# A nanobody at the terminal helix of a PTS subunit IIB

Near the C-terminus of the target, a PTS sugar transporter subunit IIB, a phenylalanine sat beside a tyrosine at the end of a helix, just ahead of a run of charged residues. The starting nanobody gathered its loops around this ring.

Target sequence: MLKVVTVCGMGVGTSLIMKMTVEKALERIDVKANVEHWDMGTVESQSADLIVTTRDFEKNFKDREDVVFLDNPVDEESAEEKLRIYFEERE

Starting nanobody: QVQLQESGGGLVQAGGSLRLSCAASGTSRVINRYGWYRQAPGKERELVASIPLTRRTNYADSVKGRFTISRDNAKNTVYLQMNSLKPEDTAVYYCAVLLLGSRLPRGEYDYWGQGTQVTVSS

Modelled complex:
Amino acid sequence: MLKVVTVCGMGVGTSLIMKMTVEKALERIDVKANVEHWDMGTVESQSADLIVTTRDFEKNFKDREDVVFLDNPVDEESAEEKLRIYFEERE
Amino acid sequence: QVQLQESGGGLVQAGGSLRLSCAASGTSRVINRYGWYRQAPGKERELVASIPLTRRTNYADSVKGRFTISRDNAKNTVYLQMNSLKPEDTAVYYCAVLLLGSRLPRGEYDYWGQGTQVTVSS
């Protein structure tokens, strides 16, 4: 099972919304995954298959290919497009 | 170290069918994309079909409608169902794997199988 982790520094409410946004986006592109919210400490000490975060964290994840950045953590359509590109663009 | 094991090749008469399988082992990393490629003697290797995690498949024009790629994520296995085979489908068929998060340029794969021979007689 694909493990997808969301990282958001804006607070618990936004973190839960971002997790739901990513869950719905992945479902719409037919990618089965377990989505969890992690803080930065957990991300640094444990592994996930894919990290989804916001651009506020670009410096923390530079030079990584296992990260997708969202512009708006509540925009399901935008998240769907970014995730679809991530999985399919490698043609 | 990822190892890819192709199977299902062989000799078949024109109009017949074969099903190729490729099982990947030796990794806990998620496979994003599988590809099937083929190479006939004296020709360059060409894409036959590919399938990413989203399952939005891509096919070479020469095989559309006749070949179907599919994947079983629980088994780390990709399949190629080849129907209505023609002599020009004769080639060594290779599976290829792109791991999730790979830094490779567009169109490249992390690992390749050893190949399986498909021969279609007229």

Residues are numbered sequentially along each chain, without an antibody numbering scheme. All structures and effects on binding described here came from computation, and none from experiment.

The ring was target Phe87, followed by Glu88, Glu89, Arg90 and Glu91. Nearby lay the target's N-terminus and loops bearing Asp49, Glu65 and Asp66. Each round altered the current lead, the best design up to then, and was judged against it.

## The charged tail and its neighbours

Round 1 combined N32Q and R33S in CDR1 with L98A in CDR3, and brought a large predicted loss. Binder Asn32 had rested on target Phe87 and hydrogen-bonded to its backbone, Arg33 had engaged the Glu88 backbone and the Glu91 carboxylate, and Leu98 had touched Arg90. The variant could not be placed reliably, and no single substitution could be blamed.

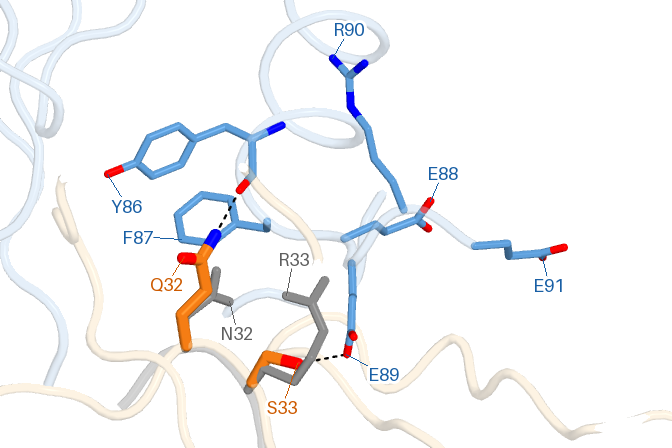
N32Q and R33S near target Phe87, Glu88 and Glu91, with old side chains gray, new ones orange and target residues blue. The close-ups each come from a single predicted structure, whose polar contacts are dashed; the text follows the consensus of the predictions, so the two can differ.

In round 2, R103E in CDR3 left predicted binding essentially unchanged. The arginine had formed a salt bridge with target Glu65 and a hydrogen bond to the Asp63 backbone, whereas glutamate merely lay against Glu65. Tolerance of a charge reversal suggested that this pairing contributed little, as is common for salt bridges exposed to water. Arg103 stayed.

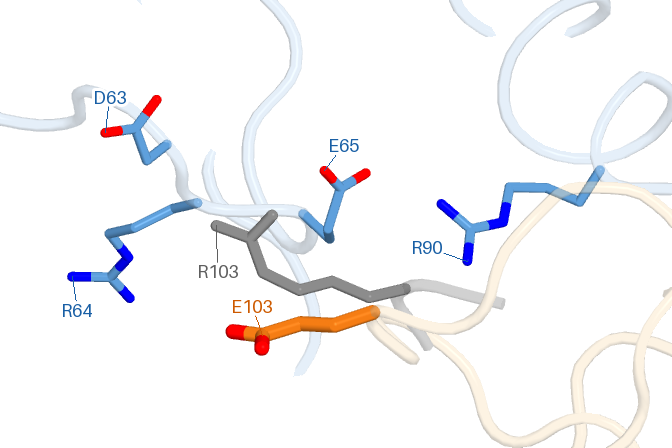
R103E beside target Asp63, Arg64 and Glu65.

Round 3 made L104A in CDR3, and predicted binding improved. Leucine and alanine made the same hydrogen bond to target Arg90 through the binder's backbone, so the contacts did not explain the gain. Ala104 entered the current lead.

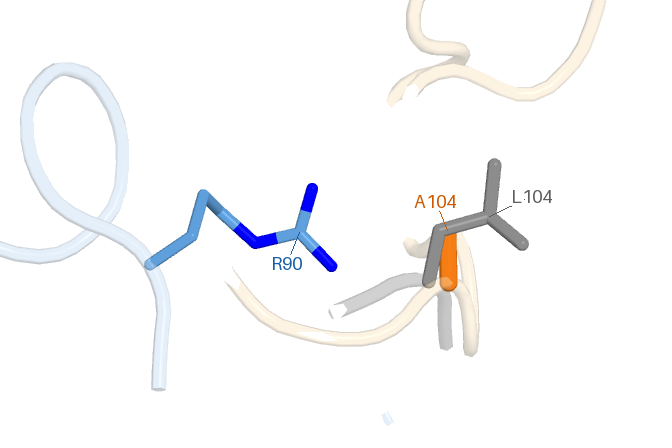
L104A beside target Arg90.

With P105A in round 4, the modelled interaction stayed about as strong. Neither residue at this CDR3 position had a steady contact with the target, and the loop apparently did not depend on proline's rigidity. The current lead kept Pro105.

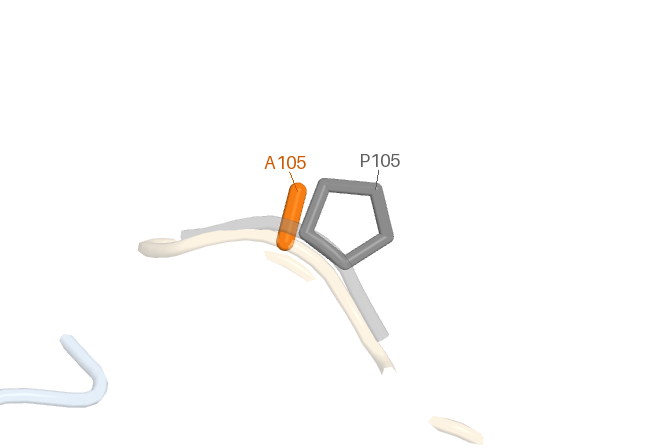
P105A, with no target residue close enough to be drawn.

Round 5 introduced V30I, L53M and L100P, one in each CDR, and the variant was far less likely to bind, by the model. Binder Val30 had lain against target Leu2 and Asp49, Leu53 against Phe87, and Leu100 against Asp49, Tyr86 and Phe87. No dependable pose emerged. Proline may have distorted CDR3, but its effect could not be separated from the others.

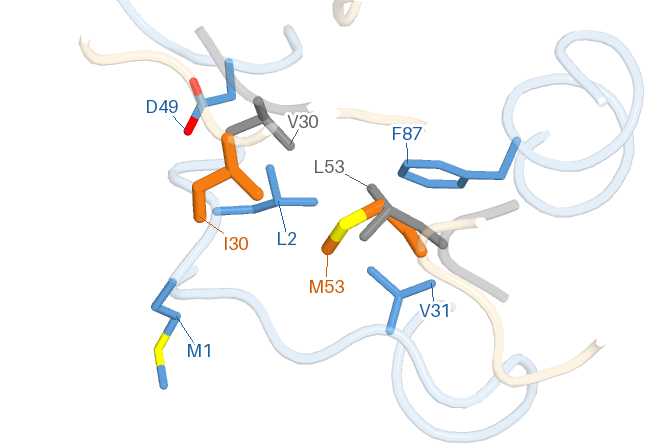
L53M and V30I near target Leu2, Val31, Asp49 and Phe87.

L98R, at the base of CDR3, gave a predicted gain in round 6. Leucine had touched target Arg90, while arginine lay along Glu89 and formed a salt bridge with it. Binder Arg33 also paired with Glu89. Backbone hydrogen bonds from binder Ser102 and Ala104 to Arg90 disappeared, as did the contact of binder Thr54 with Phe87. Matching the tail's negative charge probably outweighed these losses, and Arg98 was carried forward.

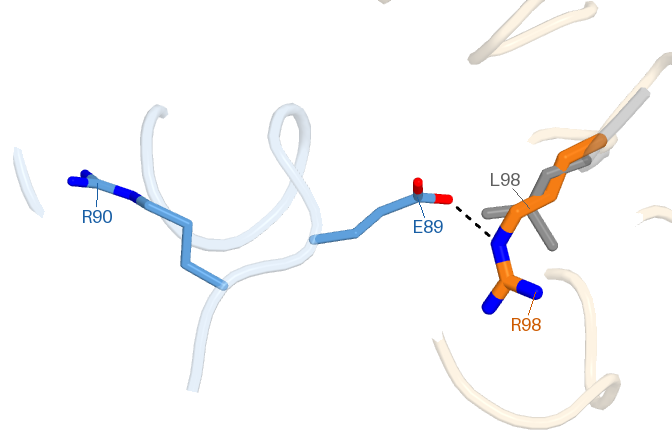
L98R beside target Glu89 and Arg90.

## The helix flank and the N-terminal patch

Round 7 tried L53F in CDR2, and the modelled interaction got weaker. Leucine had rested on target Phe87, and the larger ring reached Leu2 and Val31 as well. However, binder Arg56 now sat close to the like-charged target Arg90. The ring may have shifted the loop unfavourably despite touching more surface. Leu53 was retained.

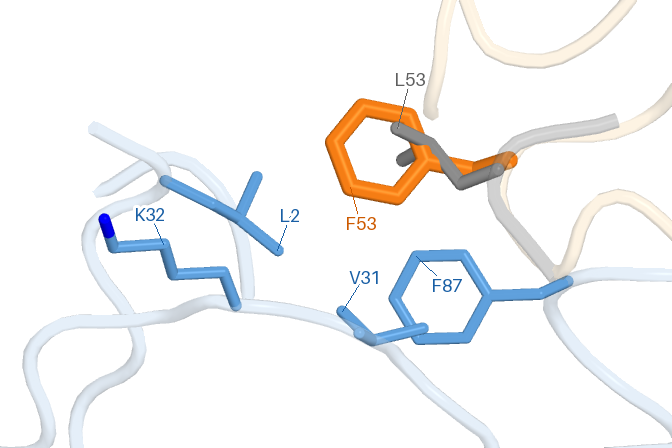
L53F among target Leu2, Val31 and Phe87.

R56Y, also in CDR2, made no appreciable difference to predicted binding in round 8. Tyrosine lay against target Glu88 as arginine had, and binder Thr54 regained contact with Phe87. The salt bridge that Arg56 made with Glu88 in the starting design was already absent from the current lead, so its charge seemed dispensable. The substitution was not adopted.

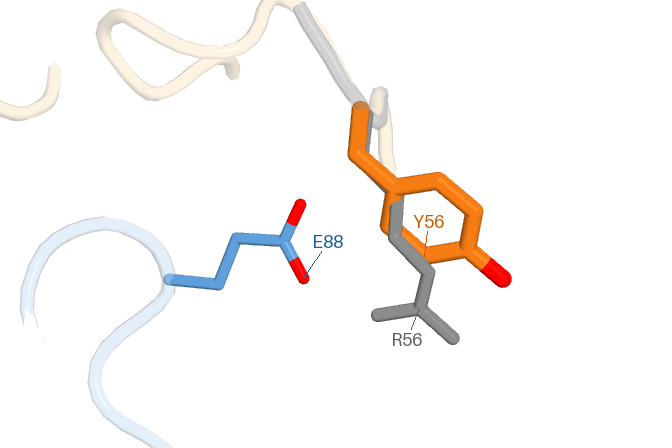
R56Y beside target Glu88.

Round 9 joined V30F and I31P in CDR1 with L100V in CDR3, and the design became more likely to bind, by the model. Binder Phe30 kept valine's contacts with target Leu2 and Asp49, extended to Met1, and added a backbone hydrogen bond to Asp49. Binder position 31 had no steady contact before or after. Val100 still met target Asp49 and Tyr86 but exchanged Phe87 for Leu50.

Binder Arg29 also gained a salt bridge with target Asp66, though it came near the positive Arg64. Fuller coverage of the hydrophobic N-terminus and a repositioned CDR1 were plausible causes, but the credit belonged to the set, and all three substitutions entered the current lead.

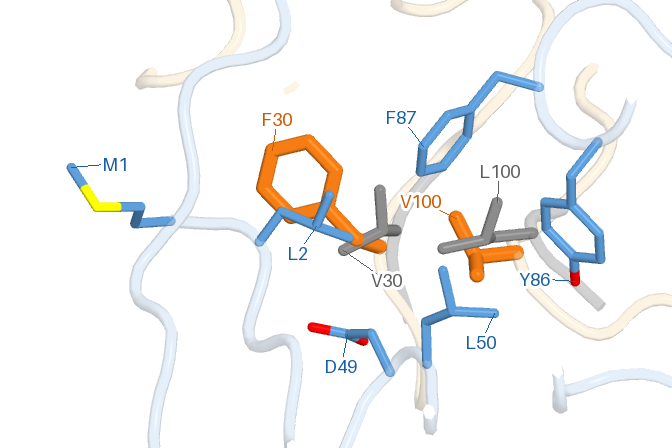
L100V and V30F near target Met1, Leu2, Asp49, Leu50 and Tyr86.

In round 10, N32L in CDR1 sharply reduced predicted binding. Leucine touched target Tyr86 and Phe87 but could not reproduce asparagine's hydrogen bond to the Phe87 backbone, and binder Arg29 lost its bridge to Asp66. Carbonyls at the end of a helix lack partners within it, so a well-placed amide probably offered something that hydrophobic contact could not. Asn32 remained.

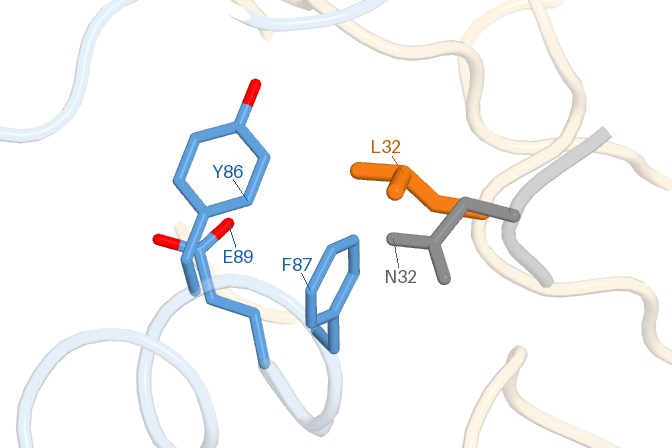
N32L beside target Tyr86, Phe87 and Glu89.

A large predicted loss followed T54L in CDR2 in round 11. Threonine had nestled against target Ile29 and Glu88, hydrogen-bonding to the latter. Leucine touched target Val31, Arg84, Phe87 and Glu88 without that bond. The disturbance spread: binder Asn32 no longer rested on Phe87, Arg33 lost its bond to the Glu88 backbone, and Leu53 left Leu2. The position appeared to need a small polar side chain, and Thr54 was kept.

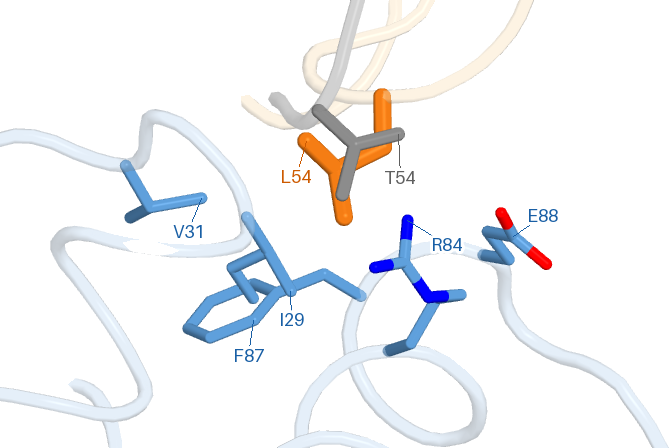
T54L among target Ile29, Val31, Arg84, Phe87 and Glu88.

## The acidic rim

Round 12 made R98S in CDR3, and predicted binding was reduced. Serine had no steady target contact where arginine had paired with Glu89. Binder Arg33 formed a bridge with target Glu91, but Arg29 lost its own with Asp66. Since arginine had now outperformed both leucine and serine, its combination of reach and positive charge seemed to matter, and it stayed.

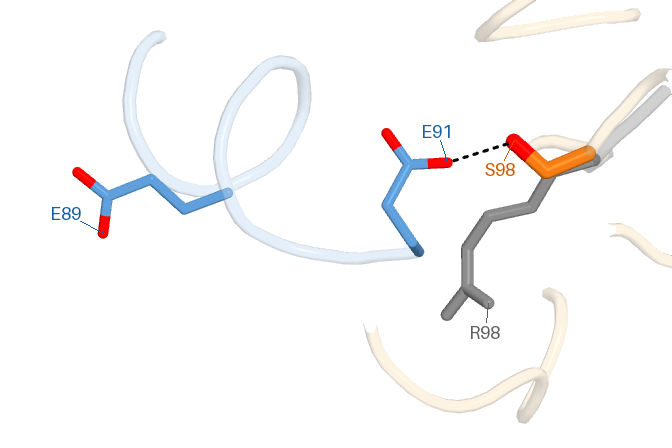
R98S near target Glu89 and Glu91.

With R29V in CDR1 in round 13, the modelled interaction got much weaker. The binder's arginine had hydrogen-bonded to the backbone of target Asp49 and paired with Asp66. A short nonpolar side chain could do neither, which may explain why no convincing complex was obtained. Arg29 was retained, despite its closeness to target Arg64.

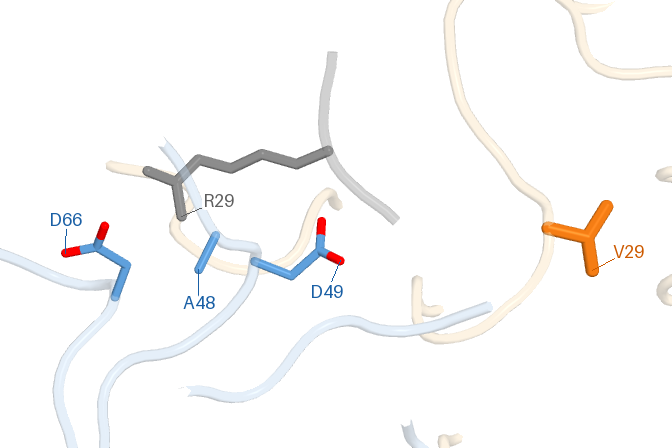
R29V near target Ala48, Asp49 and Asp66, with the variant laid onto the earlier design's pose.

Round 14 returned to R103E, and predicted binding was again about the same. By now the binder's arginine had no salt bridge with target Glu65, only contact with it and a hydrogen bond to the Asp63 backbone. Glutamate kept the contact and dropped the bond. Although the current lead was left as it was, charge at this position had proved unimportant in two backgrounds.

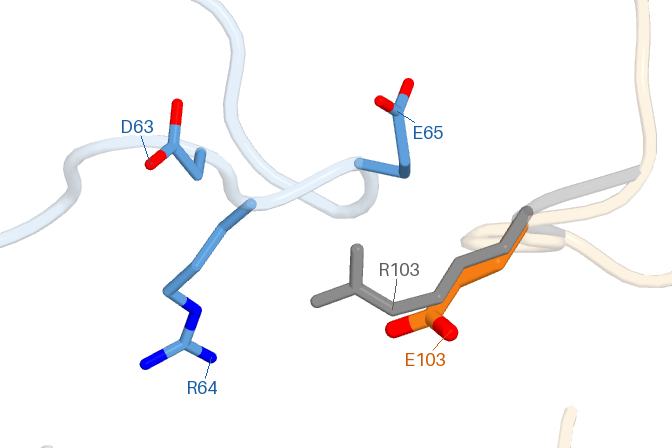
R103E near target Asp63, Arg64 and Glu65.

Round 15 combined F30I in CDR1, R55Y in CDR2 and R106K in CDR3, for a predicted loss. Binder Ile30 held only target Leu2, giving up Met1 and Asp49, and the bridge from binder Arg29 to Asp66 vanished. Binder position 55 only grazed target Asp30 as either residue. Lys106 preserved the salt bridge with target Glu91 but not arginine's close fit against Glu89 and Glu91. Thinner contact at either position 30 or 106 could have been responsible, and the set was discarded.

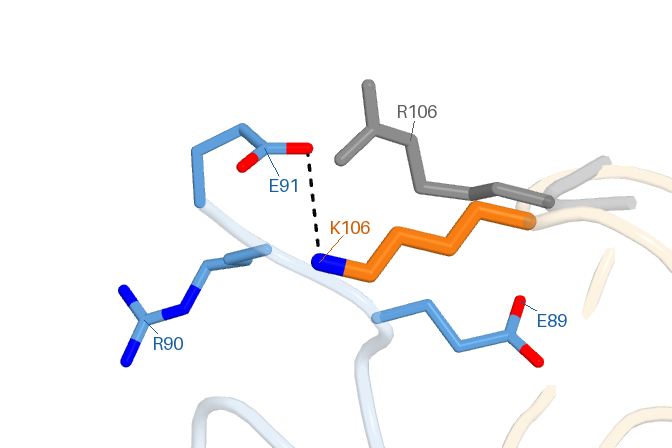
R106K beside target Glu89, Arg90 and Glu91.

## Around the ring of Phe87

N32S in round 16 made the nanobody much less likely to bind, by the model. Serine only brushed target Glu89, losing asparagine's contact and hydrogen bond with Phe87, and binder Arg29 again parted from Asp66. Leucine had offered similar size without polarity, and serine offered polarity without reach. Asparagine seemed to suit the site by having both, and it was kept.

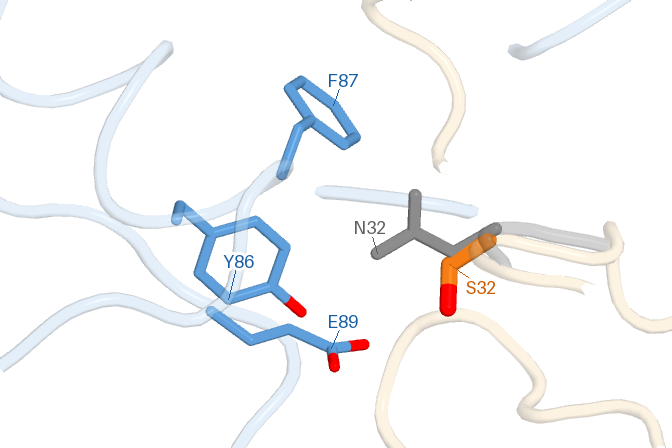
N32S near target Tyr86, Phe87 and Glu89.

Round 17 brought together F30L in CDR1 with T54F and R56K in CDR2, and predicted binding fell steeply. The replaced residues had covered the target's N-terminal patch, hydrogen-bonded to Glu88 and leaned on Glu88, respectively. The variant had no trustworthy pose and was set aside. A bulky nonpolar residue at binder position 54 echoed round 11, but the other substitutions may also have contributed.

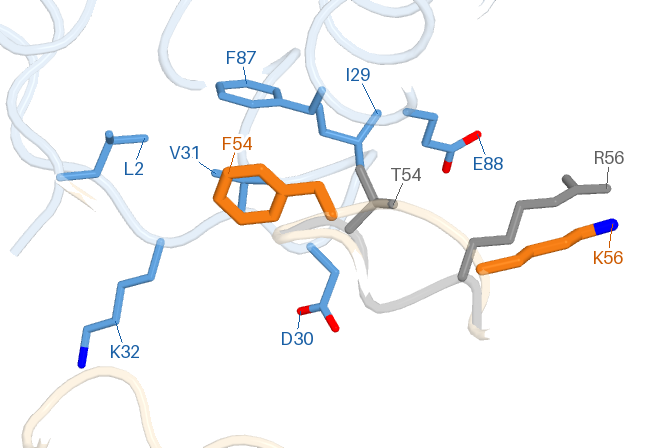
T54F and R56K near target Ile29, Val31, Phe87 and Glu88, with the variant laid onto the earlier design's pose.

In round 18, L53Y in CDR2 produced a large predicted loss. In the current lead, leucine touched target Leu2, Val31 and Phe87. Tyrosine lost Leu2, and binder Arg29 lost Asp66. Together with round 7, this suggested that the hydrophobic patch accommodated a branched aliphatic chain better than a rigid ring, with tyrosine's hydroxyl perhaps an added burden. Leu53 stayed.

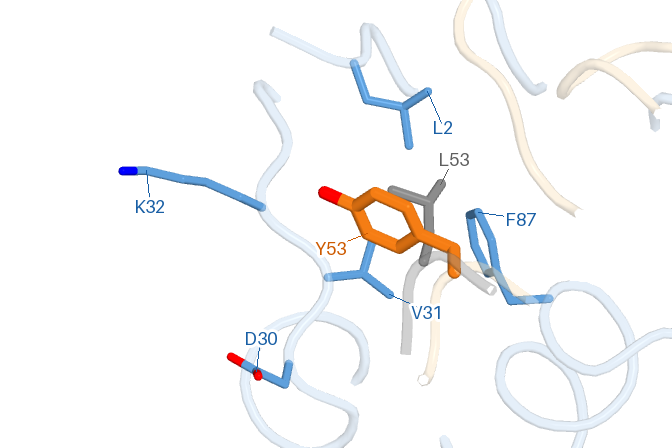
L53Y among target Leu2, Val31 and Phe87.

## The interface as a whole

The best design was the one from round 9, carrying V30F, I31P, L98R, L100V and L104A. Its predicted binding was greatly improved over the start, and its interface was modelled with confidence.

Final nanobody: QVQLQESGGGLVQAGGSLRLSCAASGTSRFPNRYGWYRQAPGKERELVASIPLTRRTNYADSVKGRFTISRDNAKNTVYLQMNSLKPEDTAVYYCAVRLVGSRAPRGEYDYWGQGTQVTVSS

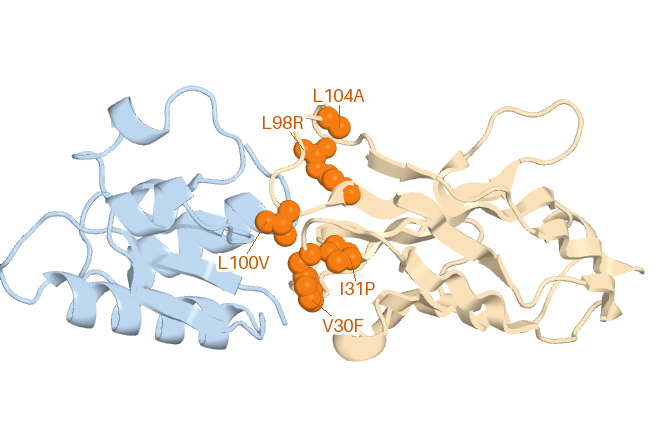
The whole final complex, with the target pale blue, the binder pale orange and side chains that differ from the start as orange spheres.

The predictions favored a close polar fit at the end of the target's helix, with binder Asn32 bonding to the Phe87 backbone and Thr54 to Glu88. Beside these, they favored aliphatic Leu53 against target Leu2, Val31 and Phe87. Binder Phe30 over the N-terminus and Val100 against Leu50 and Tyr86 were favored as a set with Pro31.

Positive charge was preferred at particular acids, with binder Arg29 at target Asp66 and Arg98 at Glu89. Binder Arg33 and Arg106 also paired with the tail, though neither was tested alone. Alanine was preferred to leucine at binder position 104, while 56, 103 and 105 tolerated the replacements tried.

The changes to avoid, by the model, were aromatic rings at binder position 53, nonpolar bulk at 54, loss of the amide at 32, and removal of arginine from 29 or 98. Several weaker variants also lost the bridge from binder Arg29 to target Asp66 through substitutions elsewhere, so the predictions favored changes that left the surrounding polar contacts in place.